The target is a sporulation regulator-like protein from Halobacteriales: MNIESPSTEAADAIADMWVELARGQRAHGSHLHAEENRRTIREAVVRDIITDGLLVARDEAGDLAGFVMFGPESEQYAQDVSRGIVRNLVVRPERRDEGIGGALLDAAENALRAEGFDVVSLSVLADNDGARRFYERHGYTPQRLDLEKRLESDSHKSTGW

The starting design is an 81-residue minibinder: HLTRMERVKKRLEREAKRDPKVATKMADLTDENGDEYLLVLILIPNPDGSVDALAAKVTQAGRNYQVKDTKGAHELIKAKQ

Computed backbone of the complex, before any changes:
């Protein structure tokens, strides 16, 4: 298994893997469309390749087994730490449980540490128990919860008091 | 021991050499606060004859910003050269 920075020739294959992940994440409650976002993710992939924010895992035959996208977390407000983010970590379903995800995550963390980030953040869908256990094994702990509530379309119900 | 801006420049040069259909442009610029940044543009042709244009701003602090106005980015790069 070889972890490396790819060329932009890999961008379509990486985008296809992202679309497959997004499609599977629907089973865990994701609101993201899959194929409708392919152009958007392909652009982000190219941008992350050229700014050294994307690594791939390739097997000995040179086939793409997984990738990780990472970089600075967007900062709207001043904070007491500098935060990196892992935006995507994807391993082909047939290549899971081979340690590829751990190797990709370690490589992203090392790259972020070398650039001087204090912490690394990421998000996991609440219903994705496998991913939650994976990140816990890698030292991640909850820092923030994202919560949602379905809203009723009849706004007059709350005024009957 | 290259800076993030120097690594991005090298990456763009390698991509342009690797694929002659890909065009890359870049310029070193200074923002209104006097801070230096790199503006990059990459053009990737599609089979239907259209071109995907991608622009990014890279700072010394290692942050990458998407630049959605690719035409404006191109004009700034041309003006610097």
């Amino acid at each position: 298994m070889n972890i490396e920075s790819p060329s932009t020739e890999a961008a379509d294959a990486i985008a296809d893997m992202w679309v497959e992940l997004a499609r599977g994440q629907r089973a865990h409650g994701s609101h993201l469309h899959a194929e409708e976002n392919r152009r958007t993710i392909r652009e982000a992939v190219v941008r992350d390749i050229i700014t050294d924010g994307l690594l791939v895992a390739r097997d000995e035959a040179g086939d793409l087994a997984g990738f990780v996208m990472f970089g600075p977390e967007s900062e709207q407000y001043a904070q007491d730490v500098s935060r990196g983010i892992v935006r995507n970590l994807v391993v082909r379903p047939e290549r899971r449980d081979e340690g590829i995800g751990g190797a990709l995550l370690d490589a992203a963390e090392n790259a972020l540490r070398a650039e001087g980030f204090d912490v690394v953040s990421l998000s996991v869908l609440a219903d994705n128990d496998g991913a939650r256990r994976f990140y816990e094994r890698h030292g991640y702990t909850p820092q923030r919860l994202d919560l949602e509530k379905r809203l009723e379309s009849d706004s007059h119900k709350s005024t009957g008091w | 021991h290259l800076t993030r801006m120097e690594r991005v420049k090298k990456r763009l040069e390698r991509e342009a050499k690797r694929d002659p259909k890909v065009a890359t442009k870049m310029a070193d610029l200074t923002d209104e606060n006097g801070d230096e940044y790199l503006l990059v543009l990459i053009l990737i042709p599609n089979p239907d004859g259209s071109v995907d244009a991608l622009a990014a701003k890279v700072t010394q602090a290692g942050r990458n910003y998407q630049v959605k106005d690719t035409k404006g980015a191109h004009e700034l790069i041309k003006a610097k050269q």

The site centres on the target helix running from R39 to T51, where hydrophobic V46 and I50 lie among charged side chains. Flanking it are the target's S5 to E9 segment and its acidic D52 and E115. The binder meets this surface with its first helix and a sheet.

All structures and binding changes here are computed predictions, not measurements. Each candidate is compared with the template, the best design so far.

Q: Binder helix residue R4 forms a salt bridge with target E115 and hydrogen-bonds to the backbone of target T51, which binder V8 also touches. Is R4Q+V8L an improvement or a regression?

A: A large predicted regression, so the template stays. The candidate cannot be placed reliably on the target. Lost charge or crowding by leucine could be responsible, but the two cannot be separated here.

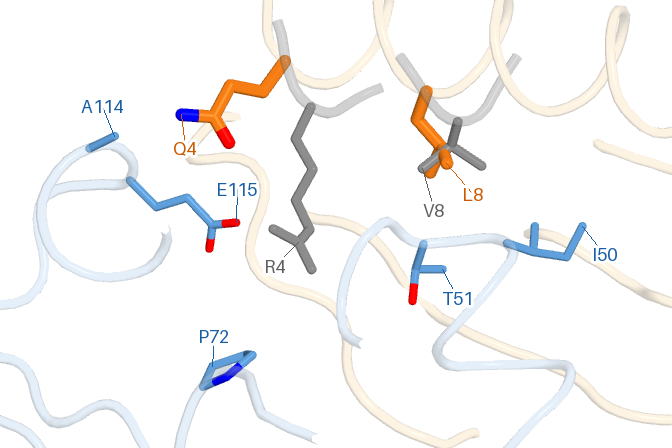
R4Q+V8L near target T51 and E115, with old side chains gray, new ones orange and target residues blue. Only one of the repeated predictions is pictured each time, with dashes for its possible hydrogen bonds; only those that persist from model to model count as bonds in the text.

Q: Binder helix residue E15 rests against target S7 and T8, hydrogen-bonding to the latter's side chain and backbone. Does E15L give better affinity?

A: No, predicted affinity is poorer, and the binding arrangement is uncertain. The likely reason is that leucine's side chain cannot accept those hydrogen bonds.

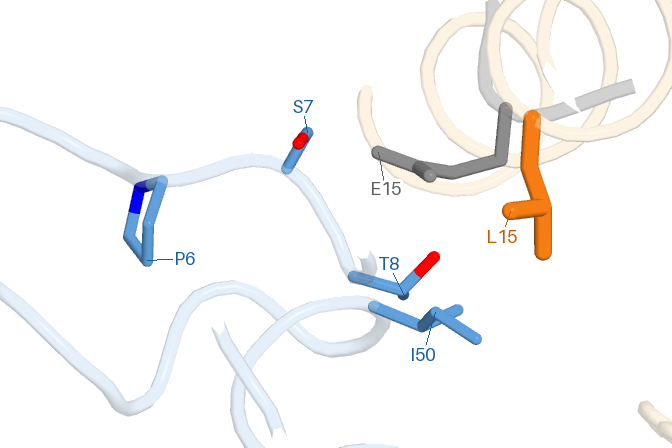
E15L beside target P6, S7, T8 and I50.

Q: In the binder's sheet, I42 touches target V46 and I50, while L54 touches target E43, V46 and R47. Should I worry that I42L+L54Q might wreck binding?

A: Yes, binding is predicted to worsen, with no dependable pose. Either mutation might disturb packing against the target helix.

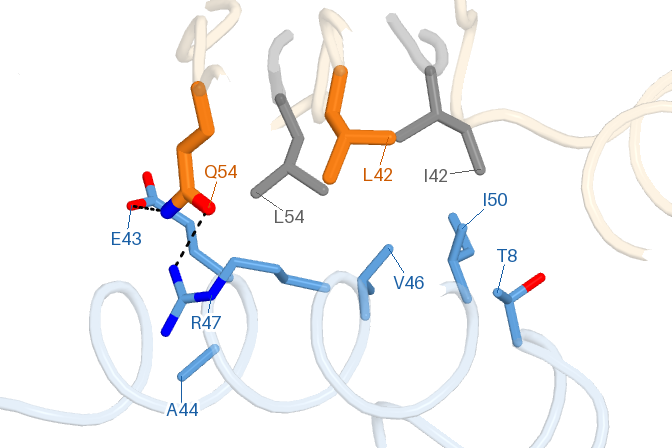
I42L+L54Q opposite target E43, V46, R47 and I50.

Q: R4S alone replaces the binder arginine that reaches target T51 and E115. Is it a step forward or back?

A: A step back in predicted binding. No clear pose emerges, but serine is probably too short to reach, and it has no charge to offer the glutamate.

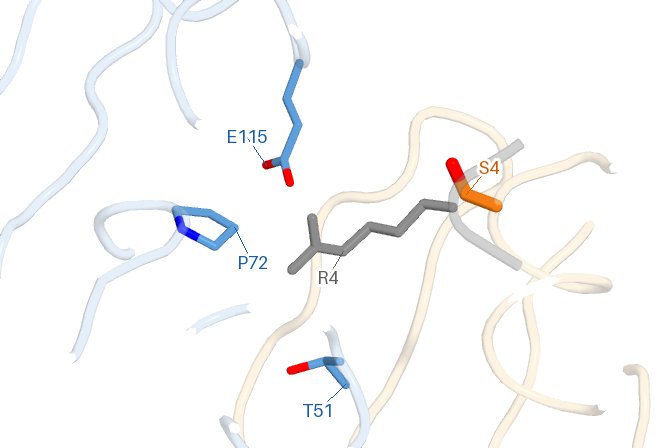
R4S with target T51, P72 and E115.

Q: E15D shortens the binder acid facing target S7 and T8 by one carbon. Does it raise affinity?

A: No, predicted affinity is far poorer, and the placement is unreliable. Charge alone seems insufficient; the carboxylate probably needs glutamate's reach.

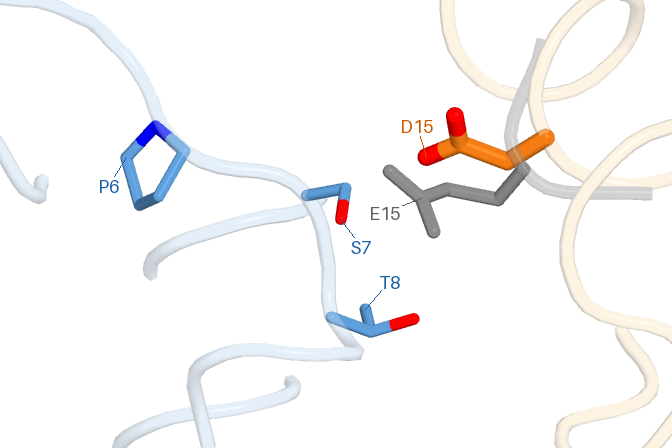
E15D next to target P6, S7 and T8.

Q: I42W puts a large aromatic ring where the binder's second strand meets target V46 and I50. Is that cause for concern?

A: Yes, binding is expected to weaken. There is no trustworthy pose to inspect, though tryptophan may be too bulky for this space.

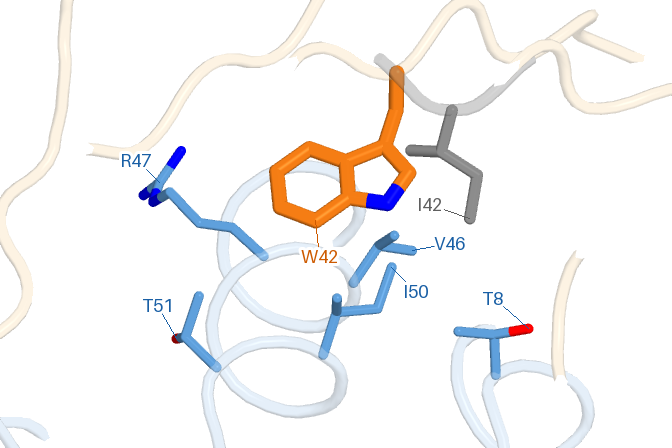
I42W facing target V46, R47, I50 and T51.

Q: R18, at the end of the binder helix, lies against target S7 and E9. Is R18L an improvement or a regression?

A: A predicted regression, so the starting design remains the template. The pose is unresolved, but leucine plausibly suits this polar, acidic patch less well than arginine.

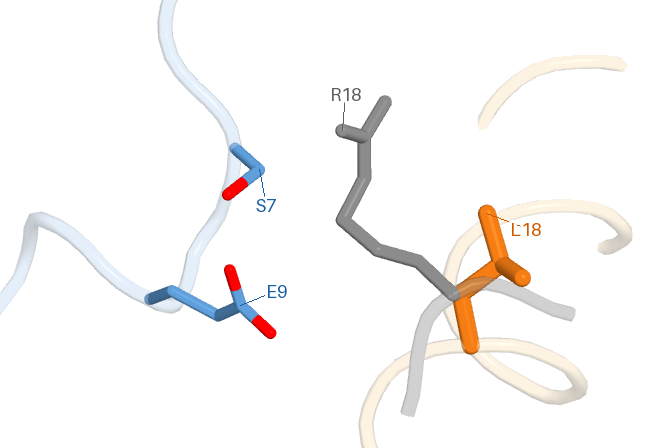
R18L alongside target S7 and E9.

Q: Binder helix residue R11 pairs with target D52, touches target I50 and hydrogen-bonds to the target's P6 backbone. Binder P45, in the second strand, has no steady contact. Does R11K+P45K give better affinity?

A: Yes, predicted affinity improves, and both mutations enter the template. Binder K11 gives up the salt bridge, keeps the other contacts, hydrogen-bonds to target S5 and touches target I49. The binder's K45 backbone bonds to target R42, and binder E15 and D19 gain hydrogen bonds to target S7 and T8, respectively. Some contacts disappear, including binder D52's salt bridge to target R42. The binder may be settling into a better fit, through either mutation or both.

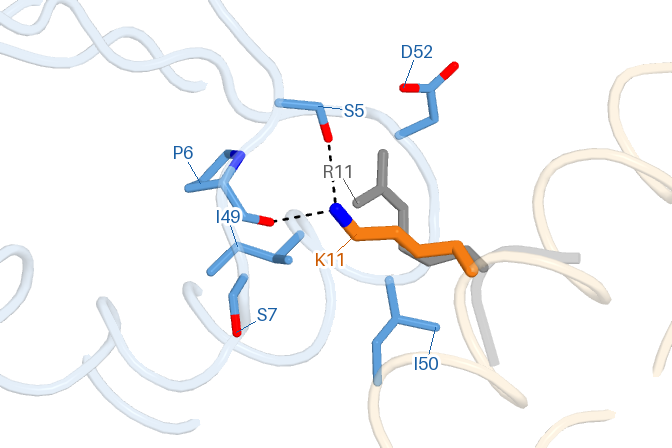
R11K among target S5, P6, I49, I50 and D52.

Q: Binder loop residue K21 now hydrogen-bonds to the target's T8 backbone and lies against target R42, despite their like charges. Should I worry about K21A?

A: Yes, binding is predicted to worsen, and the lysine stays. Alanine makes no lasting contact, and binder K45 and N46 lose their hydrogen bonds to target R42. These losses may contribute, but they do not establish the cause.

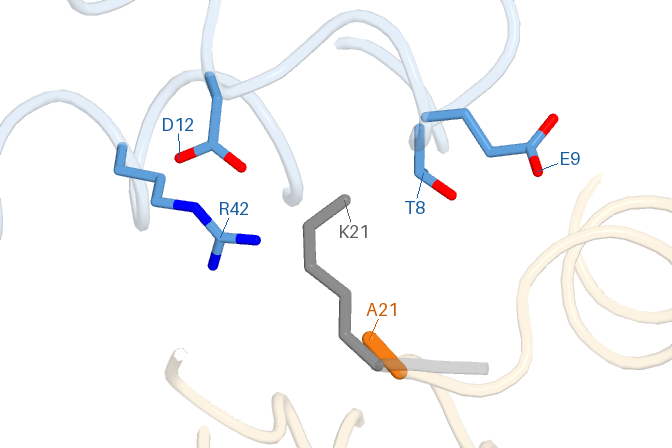
K21A near target T8, E9, D12 and R42.

Q: R4K swaps one positive side chain for another where the binder helix meets target T51 and E115. Does it help or hurt?

A: It is predicted to help and is carried forward. Lysine keeps both the backbone hydrogen bond and the salt bridge, and also leans on target D52. Together with the serine and glutamine candidates, this suggests that positive charge matters here, with lysine fitting better than arginine.

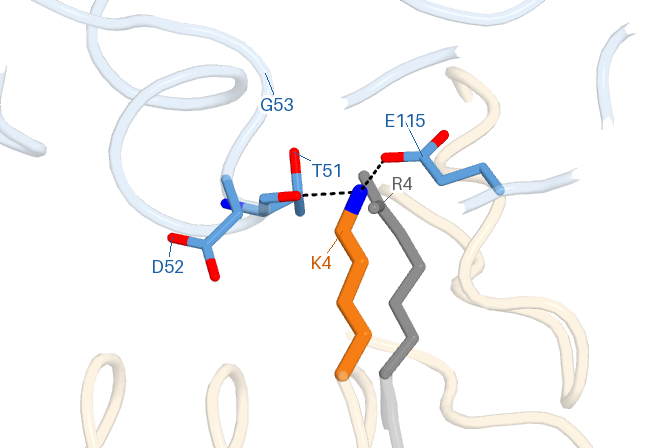
R4K beside target T51, D52, G53 and E115.

Q: Binder E15 hydrogen-bonds to target S7 and T8, and binder N46, in the second strand, to target R42. Does E15F+N46L strengthen affinity?

A: No, predicted affinity is far poorer, without a credible pose. Both mutations remove hydrogen-bonding groups. The result fits the earlier sensitivity of position 15, although N46L may share the blame.

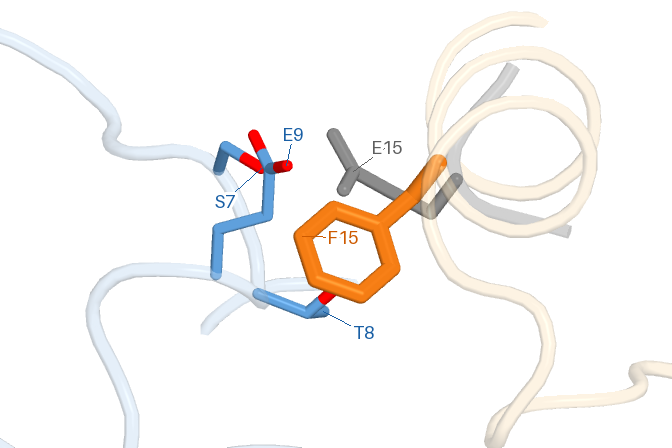
E15F laid onto the template's pose, with target S7, T8 and E9.

Q: Binder L54, in the third strand, now touches only target E43. Should I fear that L54T will spoil binding?

A: No, it is predicted to enhance binding greatly, and this candidate becomes the template. Threonine still touches target E43, and both contacts and hydrogen-bonds to target R47. The binder's K45 backbone also regains a bond to target R42 that lapsed with R4K. A short, strand-friendly side chain with a hydroxyl probably suits these charged neighbours. Polarity alone may not suffice, given the poorer candidate containing L54Q.

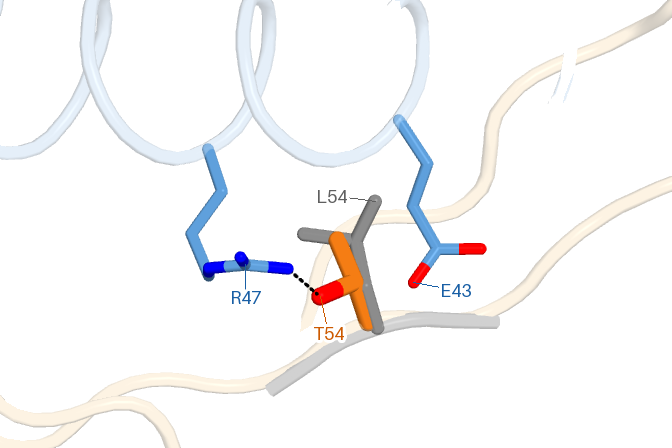
L54T opposite target E43 and R47.

Q: Binder N64, in the fourth strand, touches and hydrogen-bonds to target T51. Is N64Y an improvement or a regression?

A: Neither; predicted binding is on par, and the template stays. Tyrosine spreads over target T51, G71, P72 and E115, hydrogen-bonding to the last. Meanwhile binder K4 loses contact with target D52, and binder V8 with target T51, so gains and losses may cancel.

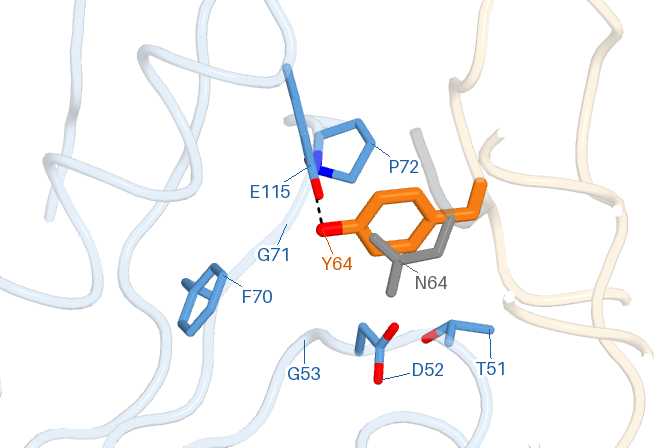
N64Y with target T51, G71, P72 and E115.

Q: Binder K21 contacts target T8 and R42, while binder N46 touches target R39 and hydrogen-bonds to target R42. Does K21W+N46Y give better affinity?

A: No, predicted affinity is about equal, and neither mutation is kept. Tryptophan finds no stable partner, and tyrosine retains only the contact with target R39. Binder R18 gains contacts with target T8 and E9, perhaps offsetting hydrogen bonds lost elsewhere.

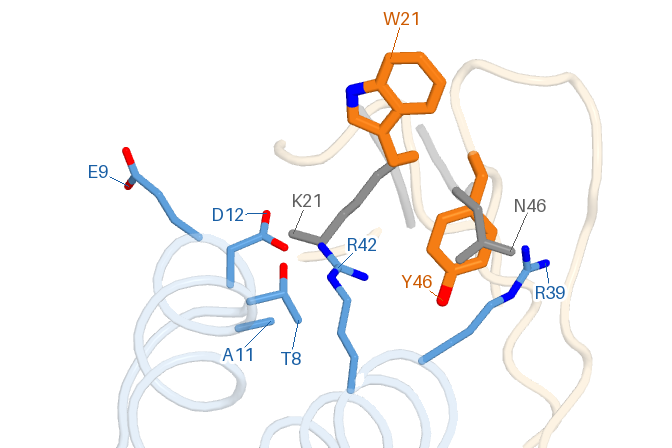
K21W+N46Y near target T8, E9, R39 and R42.

Q: K21D+N64V reverses the binder's charge beside target R42 and removes the amide that bonds to target T51. Should I be worried?

A: No, it seems to leave predicted binding alone, and the template is unchanged. Aspartate only grazes target R42, while valine still rests on target T51. Since both paired candidates tolerate losing binder K21, its contacts do not fully explain the alanine result.

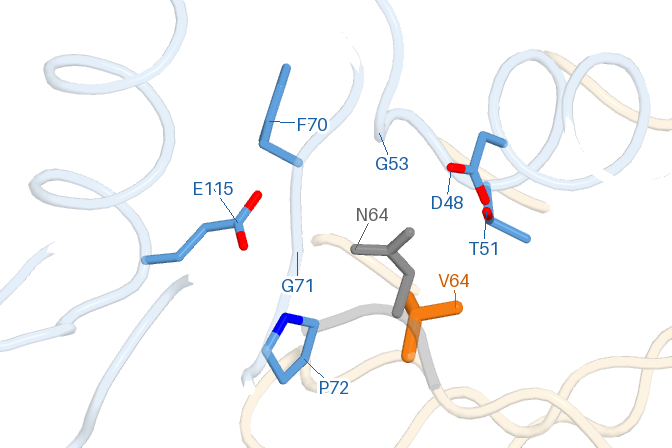
N64V beside target T51, G71, P72 and E115.

The best design carries R4K+R11K+P45K+L54T and is predicted to bind far better than the start: HLTKMERVKKKLEREAKRDPKVATKMADLTDENGDEYLLVLILIKNPDGSVDATAAKVTQAGRNYQVKDTKGAHELIKAKQ

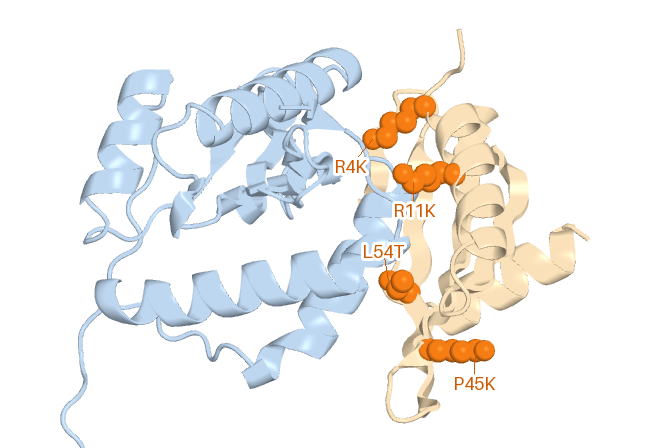
The whole final complex, with the target pale blue, the binder pale orange and the mutated side chains as orange spheres.

Along the binder helix, the predictions favor lysine at position 4 for target E115 and D52, glutamate at 15 for target S7 and T8, and arginine over leucine at 18. Lysines at binder positions 11 and 45 are favored as a pair, their separate effects unknown.

At the centre, the favored design covers target V46, I50 and T51 with moderately sized hydrophobic side chains, including binder V8, L12, I42 and I44. Threonine at binder position 54, facing target E43 and R47, brings the largest predicted gain. Binder position 64 tolerates variety, while the evidence at 21 and 46 is mixed.

The predictions argue against removing the positive charge at binder position 4, shortening the glutamate at 15 or making it hydrophobic, and placing tryptophan at 42.